Mutations in a minibinder designed against a plant heavy metal-associated protein

The target was heavy metal-associated isoprenylated plant protein 47-like, from flowering plants (Mesangiospermae). The site comprised a helix, the strand following it and a separate strand near the N-terminus, with their adjoining loops.

Target sequence: MHVRNISISGKFFLGSCRSPTIGISLGKDSKKMKRKIVMKVPMNCRKCQTKALKIATTVDGVNSVALGEEKDRVVVIGEGVDAFKLAKSLRKKFKAADIITVAEVK

Starting sequence of the 91-residue binder: NEEDEVSDEDFEEIFDAALEKVLERGSAILIIPEELVPDEDRLFRLLSRLARREAASDIPDDYKITVRIIRKDGYLYITFRLRPEEEQENQ

Structure prediction before any mutation:
Amino acid sequence: MHVRNISISGKFFLGSCRSPTIGISLGKDSKKMKRKIVMKVPMNCRKCQTKALKIATTVDGVNSVALGEEKDRVVVIGEGVDAFKLAKSLRKKFKAADIITVAEVK
Amino acid sequence: NEEDEVSDEDFEEIFDAALEKVLERGSAILIIPEELVPDEDRLFRLLSRLARREAASDIPDDYKITVRIIRKDGYLYITFRLRPEEEQENQ
């Protein structure tokens, strides 16, 4: 197991203060019920895999995106993730995006 | 397979999405097969460049984004977290 850390600092000054929305991310929402959604998406190429990763990562509520052991699985974990919205977003770029499972996780 | 090679731009799009998620939610996690990215130094350089470009405009004062890359069991676990700048490493 190899660990590398990258620190990215942005000292953005002035009144570009979007911090009020950051307070929302500091809420105890991270301890709320999480859902795990397994999608079947035809990703038979590495570029297809990156496209699916990008799309899934942008869906509201998604916190974690994993490519499964099989090359056609996308696993999403997040709070309040809408499986239908996830499928709809993936179908914008893929001919198919099927919901395999939706489960609550701890 | 030369046409199946992932470009820097492809990774940048994924990382852009992850950075936006971390600014919205405080964290984001990507778990990808290691063969998708055989060179961790490339990822490090891409992440550093992107962080300077995009996150610098949206990161709140006194905060930073940390990125942790773990290679485990054939996968890369890339974890993005929004953290207060005063303590960068919780060891």
């Amino acid at each position: 197991m190899h660990v590398r850390n990258i620190s990215i600092s942005g000292k953005f000054f002035l009144g570009s203060c979007r911090s009020p929305t950051i307070g929302i991310s500091l809420g105890k929402d991270s301890k709320k019920m999480k859902r795990k959604i397994v999608m079947k998406v035809p990703m038979n190429c590495r570029k297809c895999q990156t496209k699916a990763l990008k799309i899934a990562t942008t869906v509201d509520g998604v916190n974690s995106v994993a490519l499964g052991e099989e090359k056609d699985r996308v696993v999403v974990i997040g709070e309040g993730v809408d499986a239908f919205k996830l499928a709809k977003s993936l179908r914008k770029k893929f001919k198919a995006a099927d919901i395999i499972t939706v489960a609550e996780v701890k | 397979n030369e046409e199946d090679e992932v470009s820097d731009e492809d990774f940048e799009e994924i990382f852009d999405a992850a950075l936006e998620k971390v600014l919205e939610r405080g964290s984001a996690i990507l778990i990808i097969p290691e063969e998708l990215v055989p060179d961790e130094d490339r990822l490090f350089r891409l992440l550093s460049r992107l962080a300077r470009r995009e996150a610098a405009s949206d990161i709140p004062d006194d905060y930073k984004i940390t990125v942790r890359i773990i290679r485990k069991d054939g996968y890369l676990y890339i974890t993005f977290r929004l953290r207060p700048e005063e303590e960068q490493e919780n060891q």

All structures and binding effects described here were computed, not measured in a laboratory. In the starting model, the binder's first helix lay against target Thr50, Leu53, Lys54 and Thr57. Its first strand paired with target Asn63 to Leu67, and its second with the target's N-terminal segment. Each trial was compared with the parent sequence, meaning the best design up to that point. Residues belong to the binder unless identified as the target's.

In trial 1, Ile29→Arg/Gln88→Pro was predicted to leave binding about unchanged. Arg29, in the first strand, kept isoleucine's backbone hydrogen bonds to target Asn63 and Val65 and its packing on target Ser64, suggesting a role that rested mainly on the backbone. Loop position 88 made no lasting contact in either form. Neither mutation was carried forward.

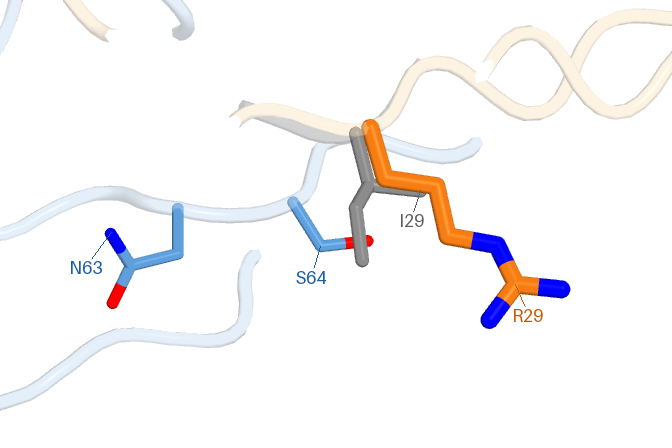
Ile29→Arg beside target Asn63 and Ser64, with the old side chain gray, the new one orange and target residues blue. Dashes in these pictures mark polar contacts in a single prediction; the text follows the consensus of the predictions, so the two can differ.

Trial 2, Arg25→Ala/Ser27→Glu/Ile29→Arg/Ile31→Thr, was predicted to boost binding. Ala25 gave up a marginal contact with target Gly61, and Glu27 lost serine's hydrogen bonds to target Asn63. Arg29 and Thr31 preserved the strand pairing and the packing on target Ser64 and Ala66. Elsewhere, Lys21 gained a hydrogen bond to the backbone of target Val62, and Leu36 reached target Gln49. These indirect gains may have helped, but no single mutation could be credited. This variant became the parent sequence.

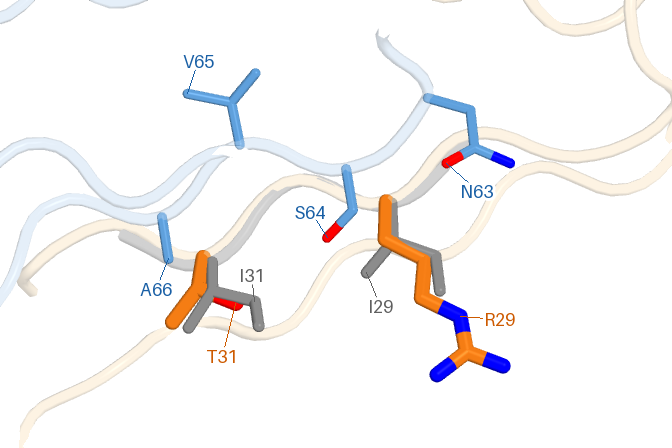
Ile31→Thr and Ile29→Arg along target Asn63, Ser64, Val65 and Ala66.

The Thr31→Trp/Phe44→Trp variant of trial 3 was predicted to bind worse and was discarded. Trp31 still paired with target Val65 and Leu67, and Trp44, in the second helix, covered target Arg4 and Ile6 as phenylalanine had. However, the second strand lost packing on target Val3 and Ser9, so the larger rings may have shifted the fit.

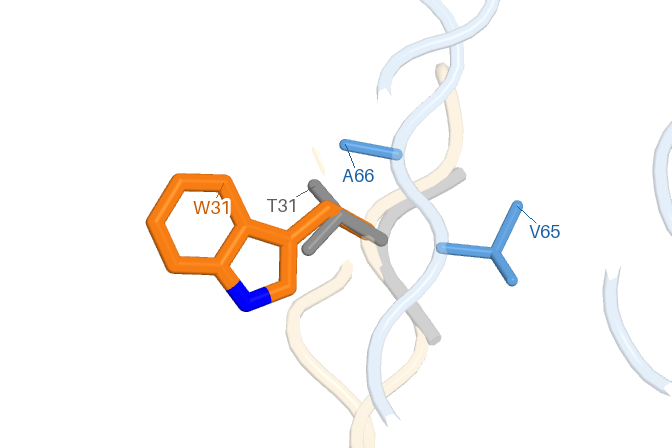
Thr31→Trp next to target Val65 and Ala66.

Trial 4 introduced Asn1→Leu/Ala17→His/Arg68→His/Glu87→Asp, which was expected to reduce affinity. In the first helix, His17 extended alanine's contact with target Thr57 to target Thr58, while Lys21 stopped packing on that same Thr57, possibly through crowding. His68 kept a hydrogen bond to target Asn5 but lost arginine's packing on target Val3. Positions 1 and 87 stayed outside the interface. The parent sequence was retained.

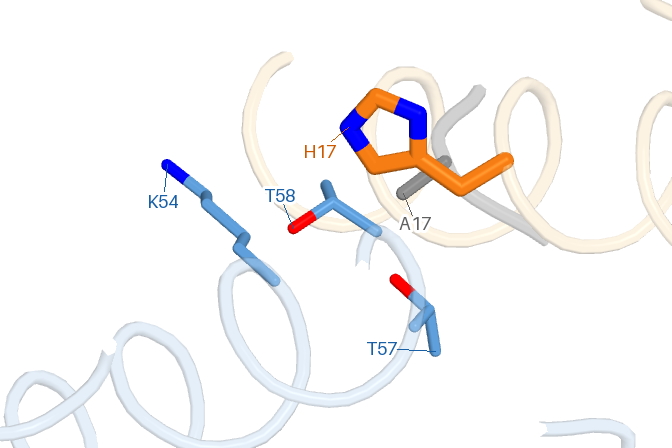
Ala17→His facing target Lys54, Thr57 and Thr58.

In trial 5, Asp10→Gln/Glu13→Tyr/Lys21→Thr/Arg68→Trp was predicted to diminish binding sharply and was dropped. The variant could not be placed reliably on the target. In the parent sequence, Asp10 and Glu13 formed salt bridges with target Lys47 and Lys54, Lys21 donated hydrogen bonds to the backbone of target Thr57, Val59 and Val62, and Arg68 bonded to target Asn5. Removing both acids and the long reach of lysine and arginine probably dismantled these polar links.

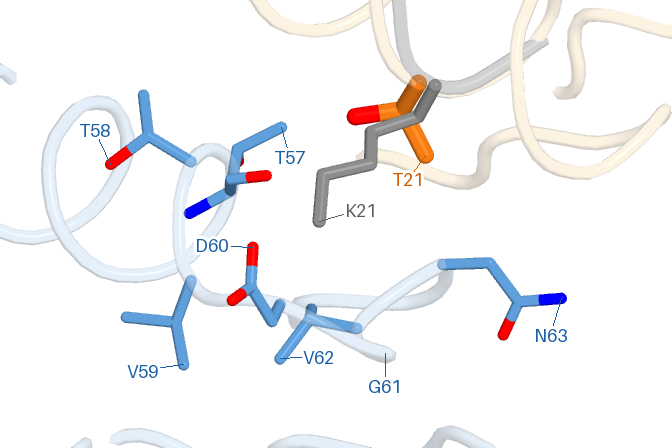
Lys21→Thr near target Thr57 to Asn63, with the variant overlaid on the parent's pose.

Glu2→Pro/Ile32→Phe, in trial 6, was expected to enhance affinity. Ile32, in the first strand, had packed only on target Leu53, whereas phenylalanine also reached target Leu67. A nonpolar ring bridging the target's helix and strand was a plausible source of the gain, since position 2 had no stable contact before or after, although the mutations were not tested separately. Both entered the parent sequence.

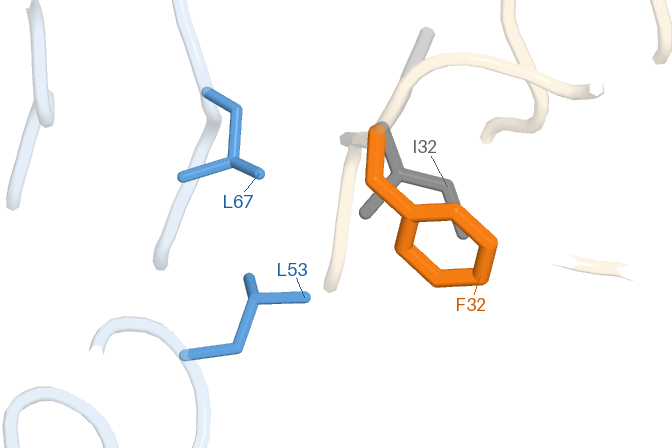
Ile32→Phe with target Leu53 and Leu67.

For trial 7, Glu35→Asp/Val67→Ala, predicted binding was essentially the same. Either acid at loop position 35 only grazed target Arg46. Ala67 lost valine's packing on target Ile6 and Ile8 but kept its backbone bond to the former, suggesting that pairing mattered more than bulk here. The parent sequence stood.

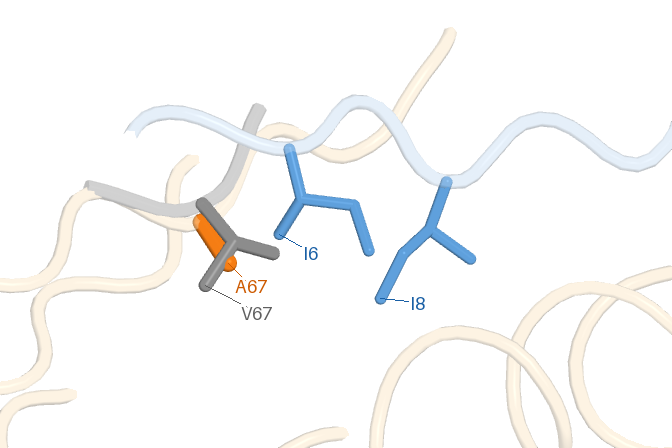
Val67→Ala opposite target Ile6 and Ile8.

The trial 8 variant, Glu13→Lys/Phe32→Leu, was predicted to bind far worse and was rejected. No dependable model of the complex emerged. Lysine put a positive charge where Glu13 had paired with target Lys54, and leucine offered less surface to target Leu53 and Leu67. Repulsion, poorer packing or both could have been responsible.

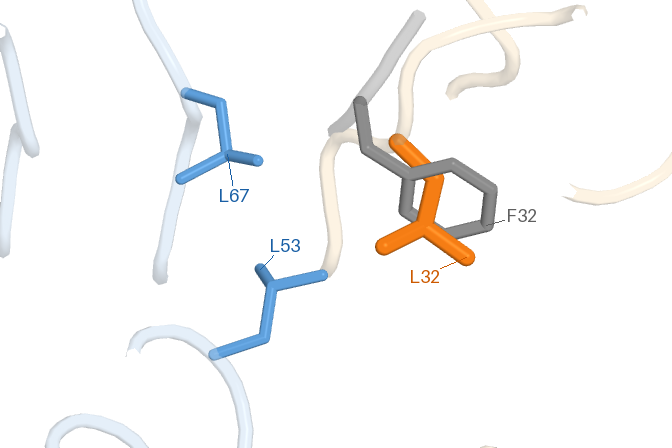
Phe32→Leu near target Leu53 and Leu67, with the variant overlaid on the parent's pose.

Trial 9 tested Glu5→Tyr/Glu85→Pro, with no appreciable change in expected affinity. Both loop positions were peripheral: Tyr5 brushed target Lys47 as glutamate had, and Pro85 lost only a faint contact with target Ser9. Glu3 took over Asp4's contacts with target Cys45 and Lys47, apparently an even exchange. The pair was not adopted.

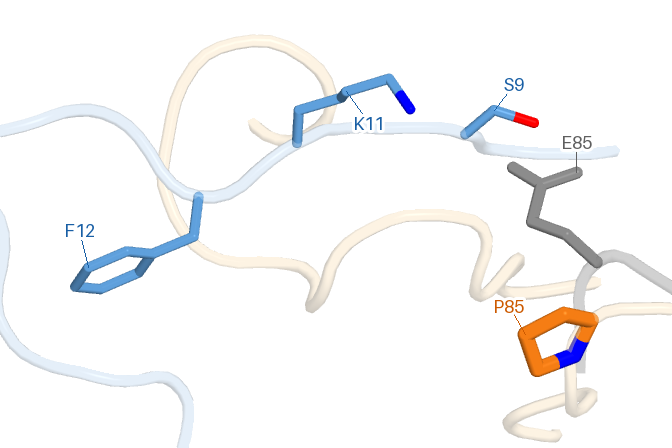
Glu85→Pro near target Ser9, Lys11 and Phe12.

In trial 10, Glu5→Phe/Ala28→Gln was predicted to have little effect on binding. Phe5 remained at the fringe of target Lys47. Gln28, in the first strand, packed on target Thr57 and Asn63, where alanine had scarcely reached the latter, but the added contact brought no evident benefit. The parent sequence was kept.

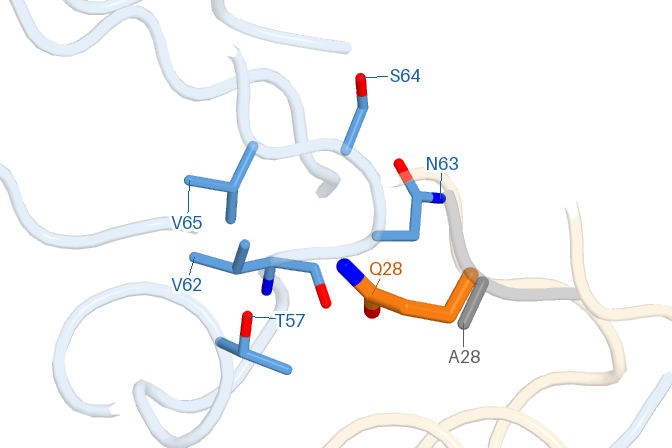
Ala28→Gln among target Thr57 and Val62 to Val65.

Ala28→Gly/Lys64→Glu, in trial 11, was predicted to diminish binding and was set aside. Position 28 still skimmed target Asn63, and position 64, in the second strand, still packed on target Ser9, so these contacts did not explain the loss. Glycine's flexibility may have destabilized the first strand.

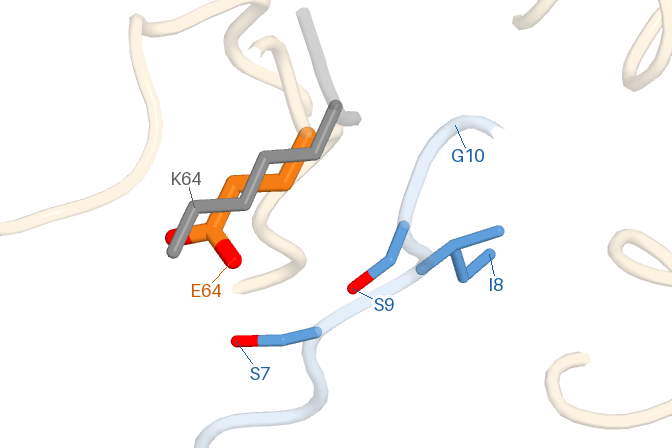
Lys64→Glu alongside target Ser7 to Gly10.

The Glu5→Tyr/Ile69→Pro variant of trial 12 was predicted to bind better and became the parent sequence. Tyr5 stayed in marginal contact with target Lys47. Proline, which has no backbone NH, lost the second strand's hydrogen bond to target Arg4 and only grazed target Val3 and Arg4. Meanwhile, Ile59 gained packing on target Ser9, and Arg68 on target Asn5. The neutral result with Tyr5 in trial 9 pointed toward Pro69, but the mixed contact changes offered no clear mechanism.

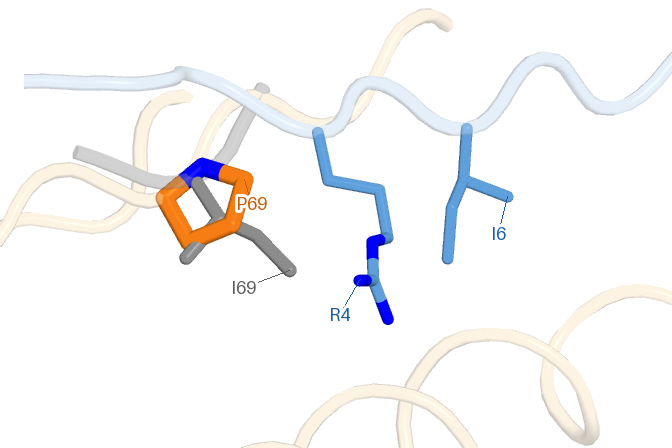
Ile69→Pro beside target Arg4 and Ile6.

In trial 13, Asn1→Ser/Phe11→Ala was expected to reduce affinity greatly and was not kept. The binder's placement became uncertain, although neither original residue had made a lasting target contact. Phe11 may have supported the first helix from within the binder's fold, where alanine would leave a cavity.

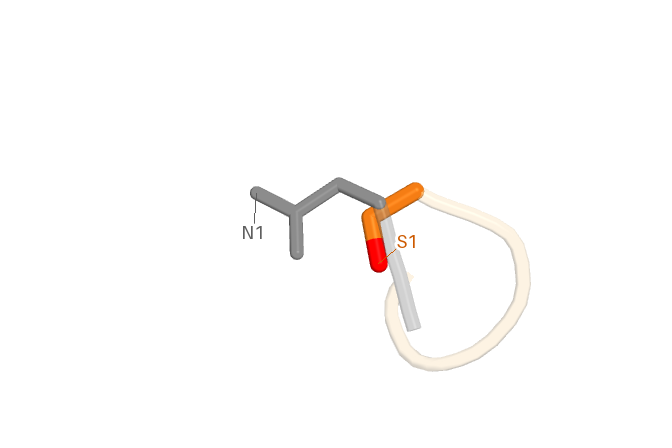
Asn1→Ser in the variant overlaid on the parent's pose, with no target residue near enough to draw.

Trial 14, Leu36→Phe/Phe44→Trp, was predicted to diminish binding severely. Loop residue Phe36 kept leucine's packing on target Arg46 and Gln49 and added target Leu67, while Trp44 remained on target Arg4 and Ile6. The contacts did not account for the decline. Excess bulk was one possibility, and Trp44 had also accompanied the loss in trial 3. The parent sequence was unchanged.

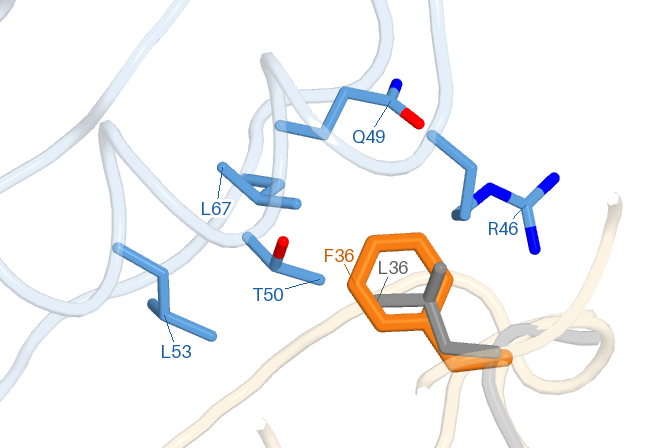
Leu36→Phe amid target Arg46, Gln49, Thr50, Leu53 and Leu67.

With Asp4→Glu/Tyr5→Arg/Phe32→Tyr/Ser48→Ala, the trial 15 variant was predicted to bind much worse and was discarded. Its bound arrangement could not be resolved. Previously, Asp4 had hydrogen-bonded to the backbone of target Arg46 and Phe32 had packed on target Leu53 and Leu67, while Tyr5 and Ser48 only skirted target Lys47 and Ile6. Positions 4 and 32 were therefore the likelier causes.

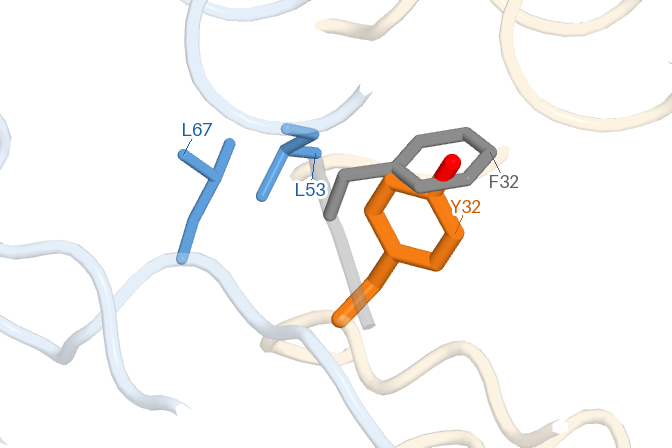
Phe32→Tyr against target Leu53 and Leu67.

Trial 16 applied only Asp4→Glu/Phe32→Tyr, which was expected to reduce affinity drastically. Again no reliable complex was obtained, so this pair sufficed for the loss. Tyrosine may have buried an unpaired hydroxyl between target Leu53 and Leu67, or the longer glutamate may have missed the backbone of target Arg46. Neither mutation was kept.

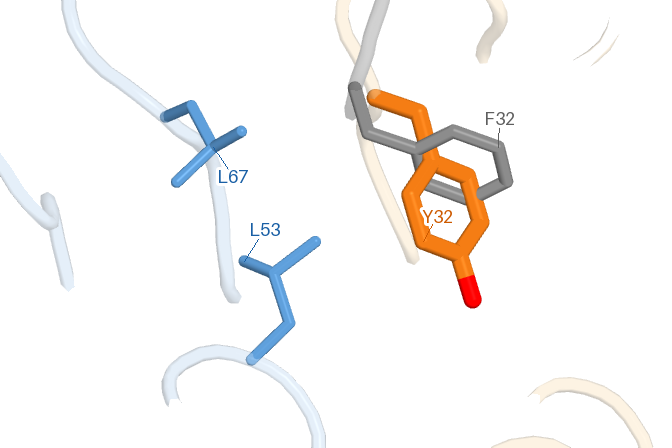
Phe32→Tyr with target Leu53 and Leu67 alongside.

The best design overall came from trial 12 and was predicted to bind far better than the start, with a confidently modelled interface. It carried Glu2→Pro/Glu5→Tyr/Arg25→Ala/Ser27→Glu/Ile29→Arg/Ile31→Thr/Ile32→Phe/Ile69→Pro.

Final sequence: NPEDYVSDEDFEEIFDAALEKVLEAGEARLTFPEELVPDEDRLFRLLSRLARREAASDIPDDYKITVRPIRKDGYLYITFRLRPEEEQENQ

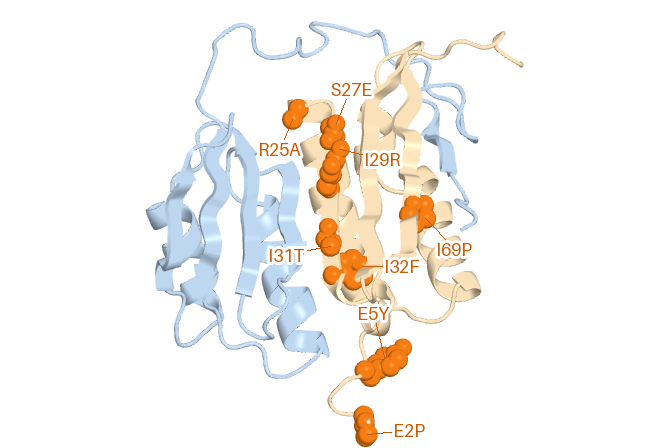
The final complex, with the target pale blue, the binder pale orange and side chains differing from the start as orange spheres.

Overall, the predictions favored a binder that paired with both target strands, through the backbones of positions 29 and 31 on one side and 63, 65 and 67 on the other. Positions 29 and 67 tolerated different side chains. The preferred packing was nonpolar, with Phe32 spanning target Leu53 and Leu67, Ile14 on the target helix, and Phe44, Leu47 and Leu50 over target Ile6 and Ile8. Around it, the best model retained acids at 10 and 13 for target Lys47 and Lys54, with Asp4 and Lys21 bonding to the target backbone at either end of its helix. The predictions disfavored variants that removed these polar links, placed leucine or tyrosine at 32, enlarged positions 17, 31, 36 or 44, truncated Phe11, or combined Gly28 with Glu64, although each of these cautions rested on mutations made in combination.